# Side-chain replacements in a minibinder for a MarR/EmrR family regulator

The target is a MarR/EmrR family transcriptional regulator from Mycobacteriales.

Target sequence: MRRERASAFDSAVHQPVRLSILAILAGGTEVDFRYLISELGLSDGNLGRHLTTLHEAGLIHLKEGYNGSRTRTWISLTPQGETAFKREAELLKPIIAAAEQL

Starting binder sequence: MSEQDLQALAIFPYYTFRYLYRQDGEAAARRYVEEVVRRAGREAIRRLFRAYGALLRRRGLGREHERELRRLERADFDAEALFEALYYFDRRD

Predicted structure:
Amino acid sequence: MRRERASAFDSAVHQPVRLSILAILAGGTEVDFRYLISELGLSDGNLGRHLTTLHEAGLIHLKEGYNGSRTRTWISLTPQGETAFKREAELLKPIIAAAEQL
Amino acid sequence: MSEQDLQALAIFPYYTFRYLYRQDGEAAARRYVEEVVRRAGREAIRRLFRAYGALLRRRGLGREHERELRRLERADFDAEALFEALYYFDRRD
Repeated sequence: MRRERASAFDSAVHQPVRLSILAILAGGTEVDFRYLISELGLSDGNLGRHLTTLHEAGLIHLKEGYNGSRTRTWISLTPQGETAFKREAELLKPIIAAAEQL
Repeated sequence: MSEQDLQALAIFPYYTFRYLYRQDGEAAARRYVEEVVRRAGREAIRRLFRAYGALLRRRGLGREHERELRRLERADFDAEALFEALYYFDRRD
């Protein structure tokens, strides 16, 4: 039962870039798109695709914010995103999987 | 796993440490570090930090952290050494 639901979230969560996005956002942190580009060293298109995947899985919020002249996309975790991050932090699966590959 | 994926995964333990330290304090962050060393092993941790260093260099930030990255390449990663490394990066934010 949990394994089946974890498998659906596992597909969206168990990708190295997406795991790191969740960790960056954990604890109520809200960042803009440019922060994630800089921190992860990604192209705009690549990050956009990962954010779309996380958003479609219900793991992040995307919000537009602006001061009348420029828009910024703000990213934060949903409650499901917080839960997914906490589970991954406790299980250490991504780190162990990387170790087993090496 | 691609080099880019490995580099991105290296960020996960840093931000998890930072989350635990800030939410639950040093003892919680230290327990996380102890568990990481116990379960992943020192060689895997060294490889993840090398991948993180490659990411920083690709982003043009390697010079800013080059001394610490070199120190980490030679570290014997017990839990204390990993804690100090993660604390270093948290303080440089």

All structures and outcomes here are computed predictions, and none is a laboratory measurement.

Step 1. Binder Tyr19 to Arg, Glu35 to Gln and Ala44 to Ile together send computed binding sharply down. In the starting design, Tyr19 of helix 1 lies against target Ala26, Gly27 and Phe85, Glu35 of helix 2 meets target Leu92, and Ala44 of helix 3 meets target Ala99. The variant cannot be placed reliably on the target. A charged arginine may suit the largely nonpolar site of Tyr19 poorly, but the three effects cannot be separated. The starting sequence remains the working design.

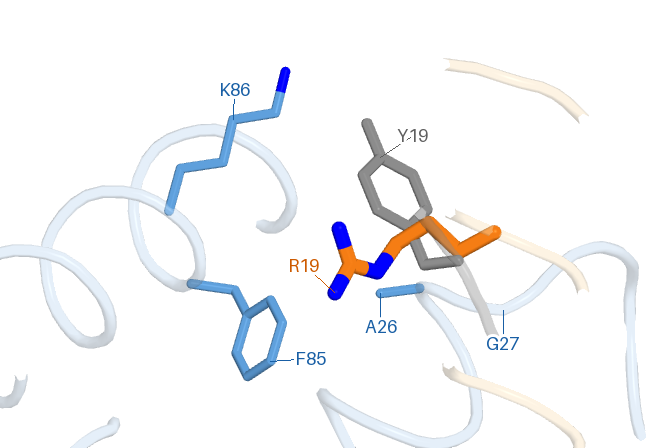
Binder Tyr19 to Arg near target Ala26, Gly27, Phe85 and Lys86, with the old side chain gray, the new one orange and target residues blue. Only one of the repeated predictions is pictured each time, with dashes for its possible hydrogen bonds; a bond that most other predictions lack is treated as absent in the text.

Step 2. Binder Ala8 to Leu is disfavored by the calculation. This helix 1 alanine touches target Val17 and makes a backbone hydrogen bond to target Ser20. Leucine keeps Val17 and reaches target Leu40, but the hydrogen bond disappears, as does one from binder Arg58 to the target Gly41 backbone. The added bulk probably shifts how the binder sits, and it is not retained.

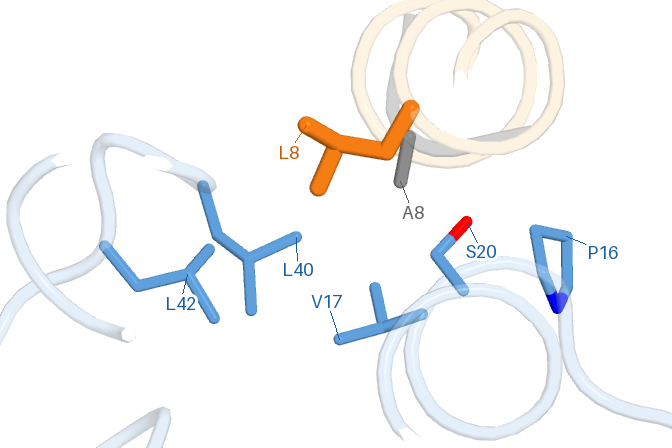
Binder Ala8 to Leu with target Pro16, Val17, Ser20, Leu40 and Leu42.

Step 3. With binder Ala8 to Leu and Tyr15 to Phe, the design is expected to be a weaker binder. Tyr15, in helix 1, rests on target Ala23 and Ile24 and hydrogen-bonds to target Tyr35 and Glu39. Phenylalanine preserves the nonpolar contacts but has no hydroxyl for those bonds. Leu8 now faces target Pro16 and Ala98. Since Leu8 is unfavorable alone, the cost of the hydroxyl is uncertain. Both replacements are dropped.

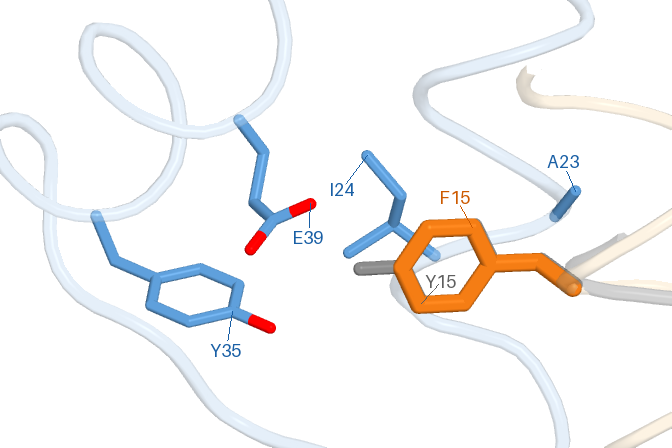
Binder Tyr15 to Phe with target Ala23, Ile24, Tyr35 and Glu39.

Step 4. Binder Thr16 to Leu and Arg47 to Trp lower computed binding. In helix 1, Leu16 keeps the threonine's contact with target Phe85 and adds Ala89. In helix 3, Trp47 covers target Ala98 and Leu102 but gives up the arginine's hydrogen bond to the Leu102 backbone. The extra nonpolar contact apparently does not offset the losses, which also include the bond from binder Arg58 to target Gly41. Neither replacement is kept.

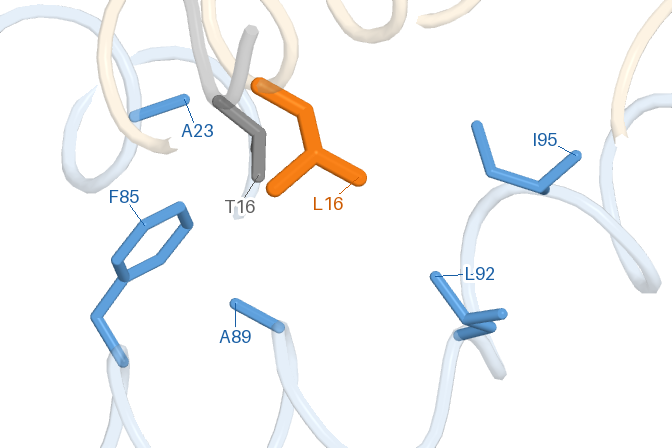
Binder Thr16 to Leu with target Ala23, Phe85, Ala89, Leu92 and Ile95.

Step 5. The combination of binder Tyr32 to Ser and Ala40 to Phe, both in helix 2, is strongly disfavored by the calculation. Serine loses the tyrosine's contact with target Leu92. Phenylalanine presses against target Ile95 and Ile96, where alanine only grazed the surface, while binder Val36 and Arg39 lose contact with target Ile95 and Leu92, respectively. Uncovering Leu92, crowding the helix or both may be responsible. The working design is unchanged.

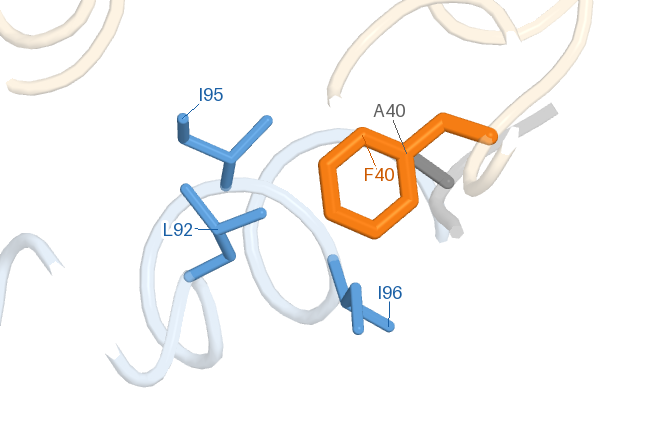
Binder Ala40 to Phe with target Leu92, Ile95 and Ile96.

Step 6. Binder Tyr19 to Ile alone gives what is expected to be a much weaker binder. The prediction finds no dependable binding position, and the variant is discarded. Nonpolar character is evidently insufficient here: a short, branched side chain probably cannot span target Ala26, Gly27 and Phe85 as tyrosine does. The change at position 19 could likewise account for step 1.

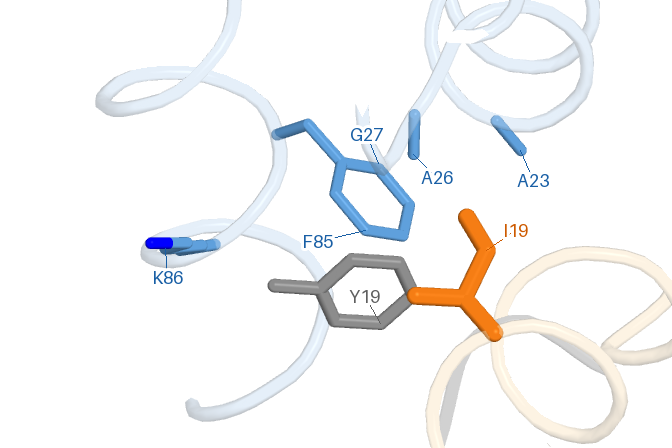
Binder Tyr19 to Ile, laid onto the earlier design's pose, with target Ala23, Ala26, Gly27, Phe85 and Lys86.

Step 7. For binder Tyr15 to Leu, computed binding falls steeply. The complex no longer has a well-defined arrangement, so tyrosine stays. Leucine lacks both the ring that covers target Ala23 and Ile24 and the hydroxyl that bonds to target Tyr35 and Glu39. Phenylalanine still gave a defined complex in step 3, which suggests that the ring matters in its own right.

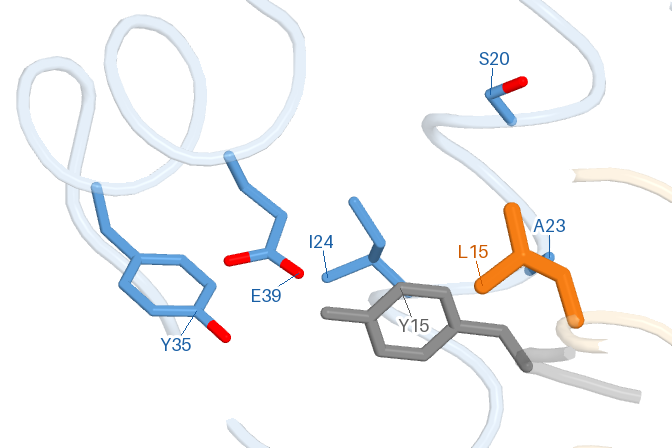
Binder Tyr15 to Leu with target Ser20, Ala23, Ile24, Tyr35 and Glu39.

Step 8. Binder Arg59 to Glu is heavily disfavored by the calculation. This helix 3 arginine lies against target Glu39 and hydrogen-bonds to the backbone of target Ser38 and Glu39. Glutamate cannot donate those bonds and brings negative charge to an acidic site, which plausibly explains why the variant has no trustworthy placement. It is set aside.

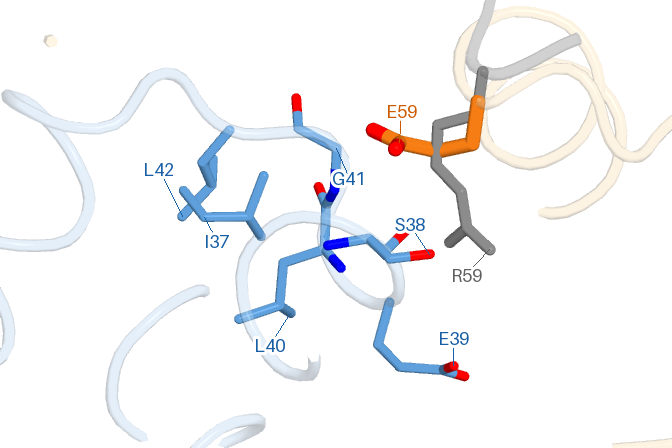
Binder Arg59 to Glu, laid onto the earlier design's pose, with target residues Ile37 through Leu42, including Glu39.

Step 9. With binder Tyr32 to Phe and Arg59 to Lys, computed binding goes up. Phe32 still covers target Leu92, so that contact needs no hydroxyl. Lys59 touches target Ser38 and exchanges the arginine's backbone hydrogen bonds for a salt bridge with target Glu39. The charge pairing is consistent with step 8, although either replacement could supply the gain. Both enter the working design.

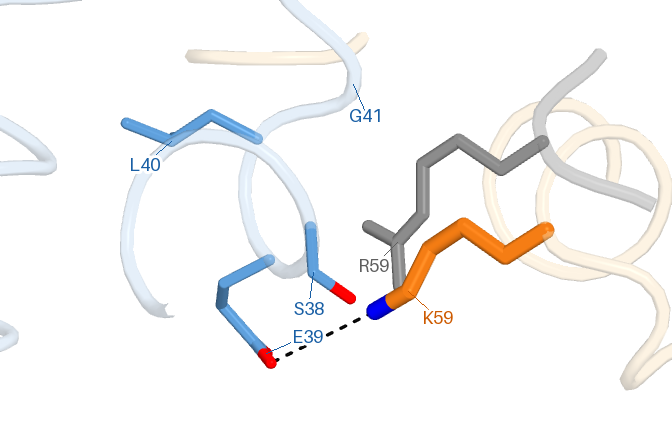
Binder Arg59 to Lys with target Ser38, Glu39, Leu40 and Gly41.

Step 10. Binder Tyr14 to Phe and Thr16 to Ala yield a design expected to be a weaker binder. Position 14, in helix 1, has no persistent target contact with either ring. Ala16 still meets target Phe85, though with a smaller side chain, and binder Asp5 loses its hydrogen bond to target Gln15. These contacts do not identify which replacement is costly, and the pair is dropped.

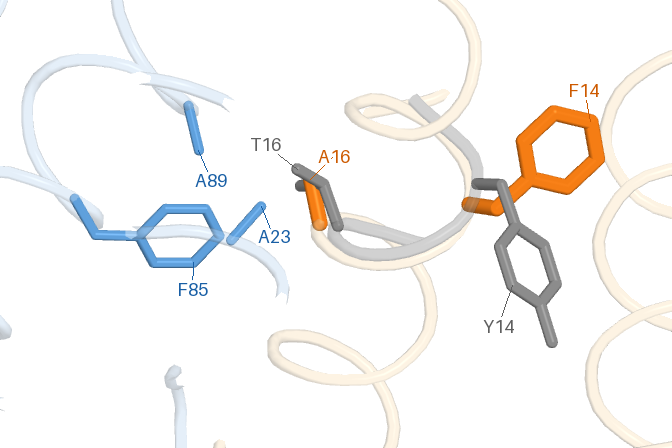
Binder Thr16 to Ala and Tyr14 to Phe with target Ala23, Phe85 and Ala89.

Step 11. Pairing binder Thr16 to Ala with Asp24 to Asn lowers computed binding greatly. Ala16 again touches target Phe85, and position 24 of helix 1 stays clear of the target before and after. Binder Phe12 shifts from target Ile95 toward Ala89 and Pro94, but the contacts do not explain so large a drop. Alanine at 16 is suspect because it also appears in step 10. The working design stands.

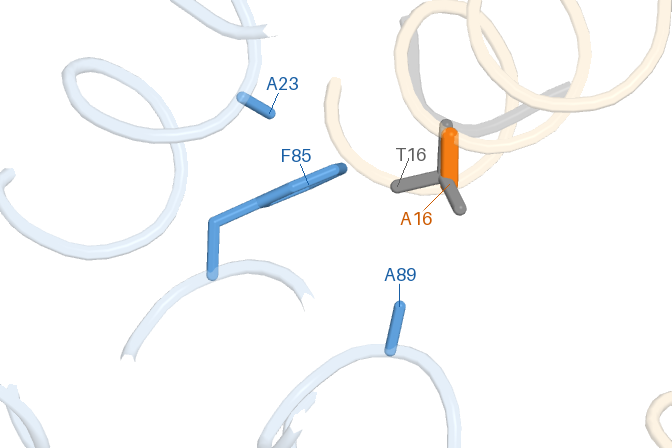
Binder Thr16 to Ala with target Ala23, Phe85 and Ala89.

Step 12. Binder Ala44 to Val, Ile45 to Thr and Arg50 to Glu, all in helix 3, are together favored by the calculation. Alanine reached only target Ala99, whereas valine also meets Ala98 and Leu102. Positions 45 and 50 make no lasting target contact in either form. Fuller coverage of this nonpolar patch is a plausible explanation, but indirect effects of the other replacements cannot be excluded. All three are carried forward.

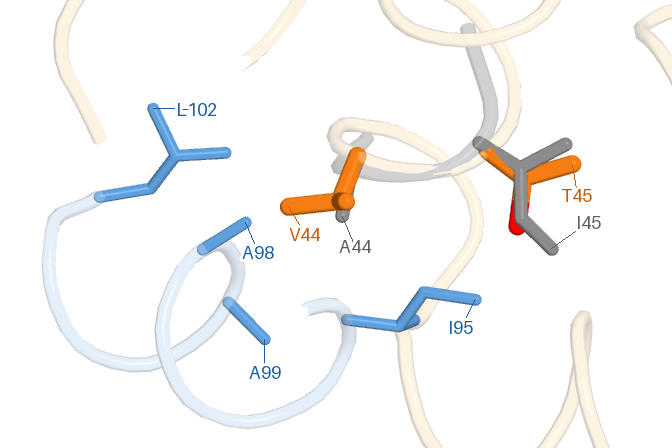
Binder Ala44 to Val and Ile45 to Thr with target Ile95, Ala98, Ala99 and Leu102.

Step 13. Computed binding goes down with binder Asp5 to Met, Val44 to Gly and Leu55 to Lys. Met5, in helix 1, touches target Pro16 as aspartate did. Lys55, in helix 3, turns a marginal contact with target Glu39 into a salt bridge. Gly44 loses target Ala98 and Ala99 and only brushes Leu102. That loss, together with glycine's tendency to loosen helices, may outweigh the new charge pair. None of the three is adopted.

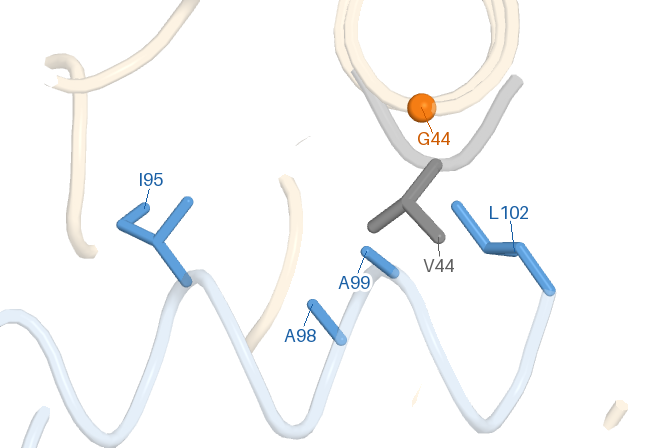
Binder Val44 to Gly with target Ile95, Ala98, Ala99 and Leu102.

Step 14. Binder Ala8 to Asp and Glu35 to Arg leave computed binding essentially unchanged. Unlike leucine, Asp8 retains the backbone hydrogen bond to target Ser20, along with contacts to Pro16 and Val17. Arg35 replaces a faint contact with target Leu92 by a salt bridge to target Glu90 and a hydrogen bond to the Ala89 backbone. These gains may be small, or offset by placing an acid beside nonpolar residues. The working design keeps Ala8 and Glu35.

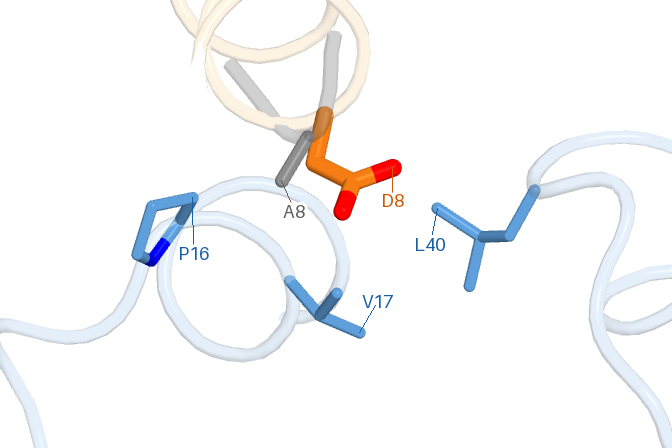
Binder Ala8 to Asp with target Pro16, Val17 and Leu40.

Step 15. Binder Met1 to Trp, Tyr19 to Phe and Ala40 to Lys produce what is expected to be a far weaker binder. No reliable complex emerges, and the set is discarded. In the working design, the terminal Met1 touches target Ala98, Ala40 sits just off target Ile95 and Ala99, and Tyr19 adds a hydrogen bond to target Glu82 to its ring contacts. Loss of that hydroxyl may matter, but so may the bulk at position 1 or a charge near the nonpolar patch.

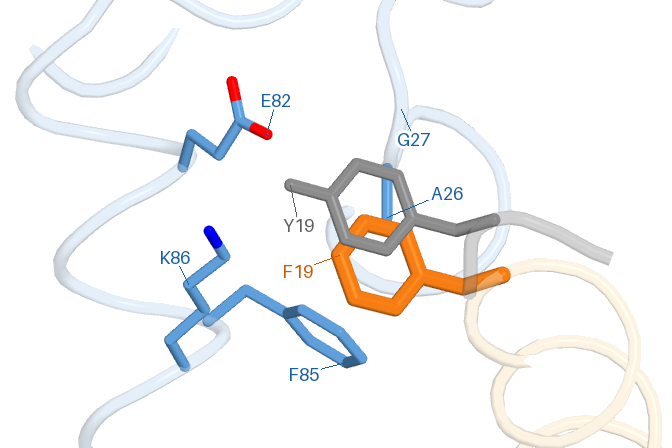
Binder Tyr19 to Phe with target Ala26, Gly27, Glu82, Phe85 and Lys86.

Step 16. The calculation strongly disfavors binder Arg18 to Leu with Leu55 to Trp. Arg18, in helix 1, skims target Ile24 and Thr29, and leucine keeps neither contact. Trp55 lies against target Glu39 and hydrogen-bonds to its backbone, while binder Tyr15 stops resting on Glu39 and binder Tyr19 leaves target Gly27. The large ring may disturb helix 1, though these changes hardly explain the size of the decline. Neither replacement is retained.

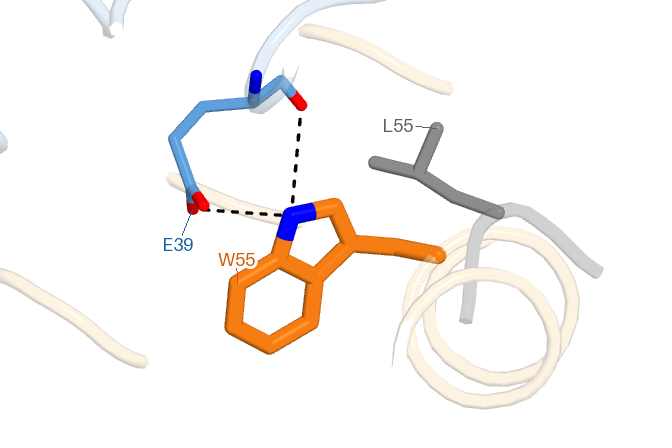
Binder Leu55 to Trp with target Glu39.

Step 17. Binder Tyr14 to Phe alone is expected to give a stronger binder. Neither side chain steadily contacts the target, so the effect is presumably indirect, perhaps through the seating of helix 1. Nearby, binder Phe12 gains a backbone hydrogen bond to target Ser20 and a contact with target Glu88. The result points to Ala16 as the liability in step 10, although the working design has changed since then. Phe14 is kept.

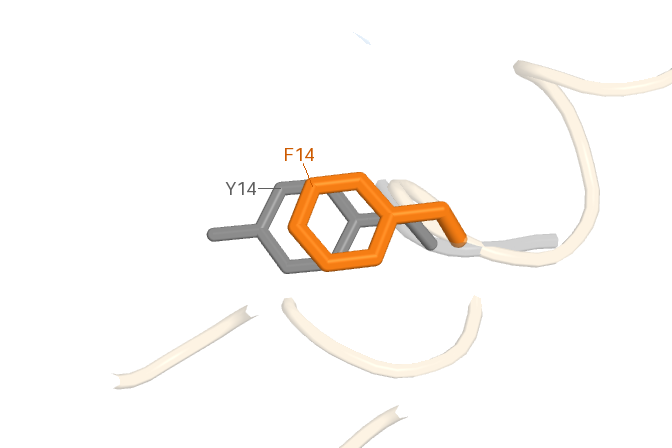
Binder Tyr14 to Phe, with no target residue close enough to be drawn.

The best design overall is that of step 17, which carries Phe14, Phe32, Val44, Thr45, Glu50 and Lys59. It is expected to be a much stronger binder than the starting design, and its interface is predicted with confidence.

Final binder sequence: MSEQDLQALAIFPFYTFRYLYRQDGEAAARRFVEEVVRRAGREVTRRLFEAYGALLRRKGLGREHERELRRLERADFDAEALFEALYYFDRRD

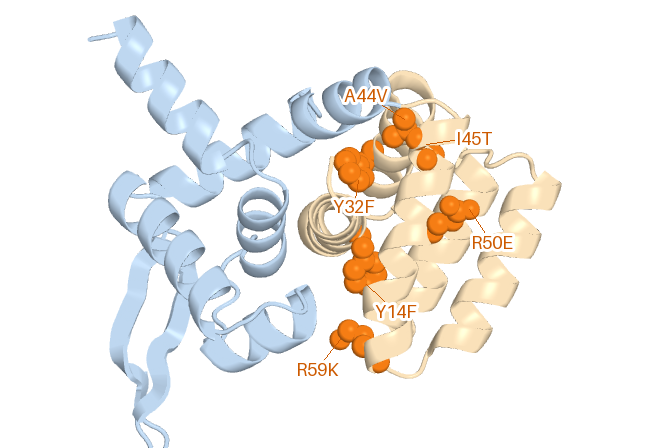
The final complex, with the target pale blue, the binder pale orange and side chains that differ from the start as orange spheres.

The predictions favor an interface built on the aromatic residues of binder helix 1. Phe12, never varied, lies among target Leu19, Ala23, Phe85 and Ile95. Tyr15 suits a site that offers both nonpolar surface at target Ala23 and Ile24 and hydrogen bonds at Tyr35 and Glu39, and Tyr19 spans target Ala26, Gly27 and Phe85. Every variant that alters either tyrosine, or the neighboring Thr16, is disfavored. Binder position 8 appears to suit a compact residue that preserves the backbone bond to target Ser20.

On the other binder helices, the calculation favors designs with an aromatic ring at 32 over target Leu92, a modest nonpolar side chain at 44 against target Ala99 and Leu102, and a positive charge at 59 beside target Glu39. It argues against aliphatic residues at 15 or 19, leucine at 8 and an acid at 59, and less conclusively against glycine at 44 or large residues at 40 and 55. New salt bridges do not by themselves ensure better computed binding, and binder Asp93 remains an untested like charge near target Glu39.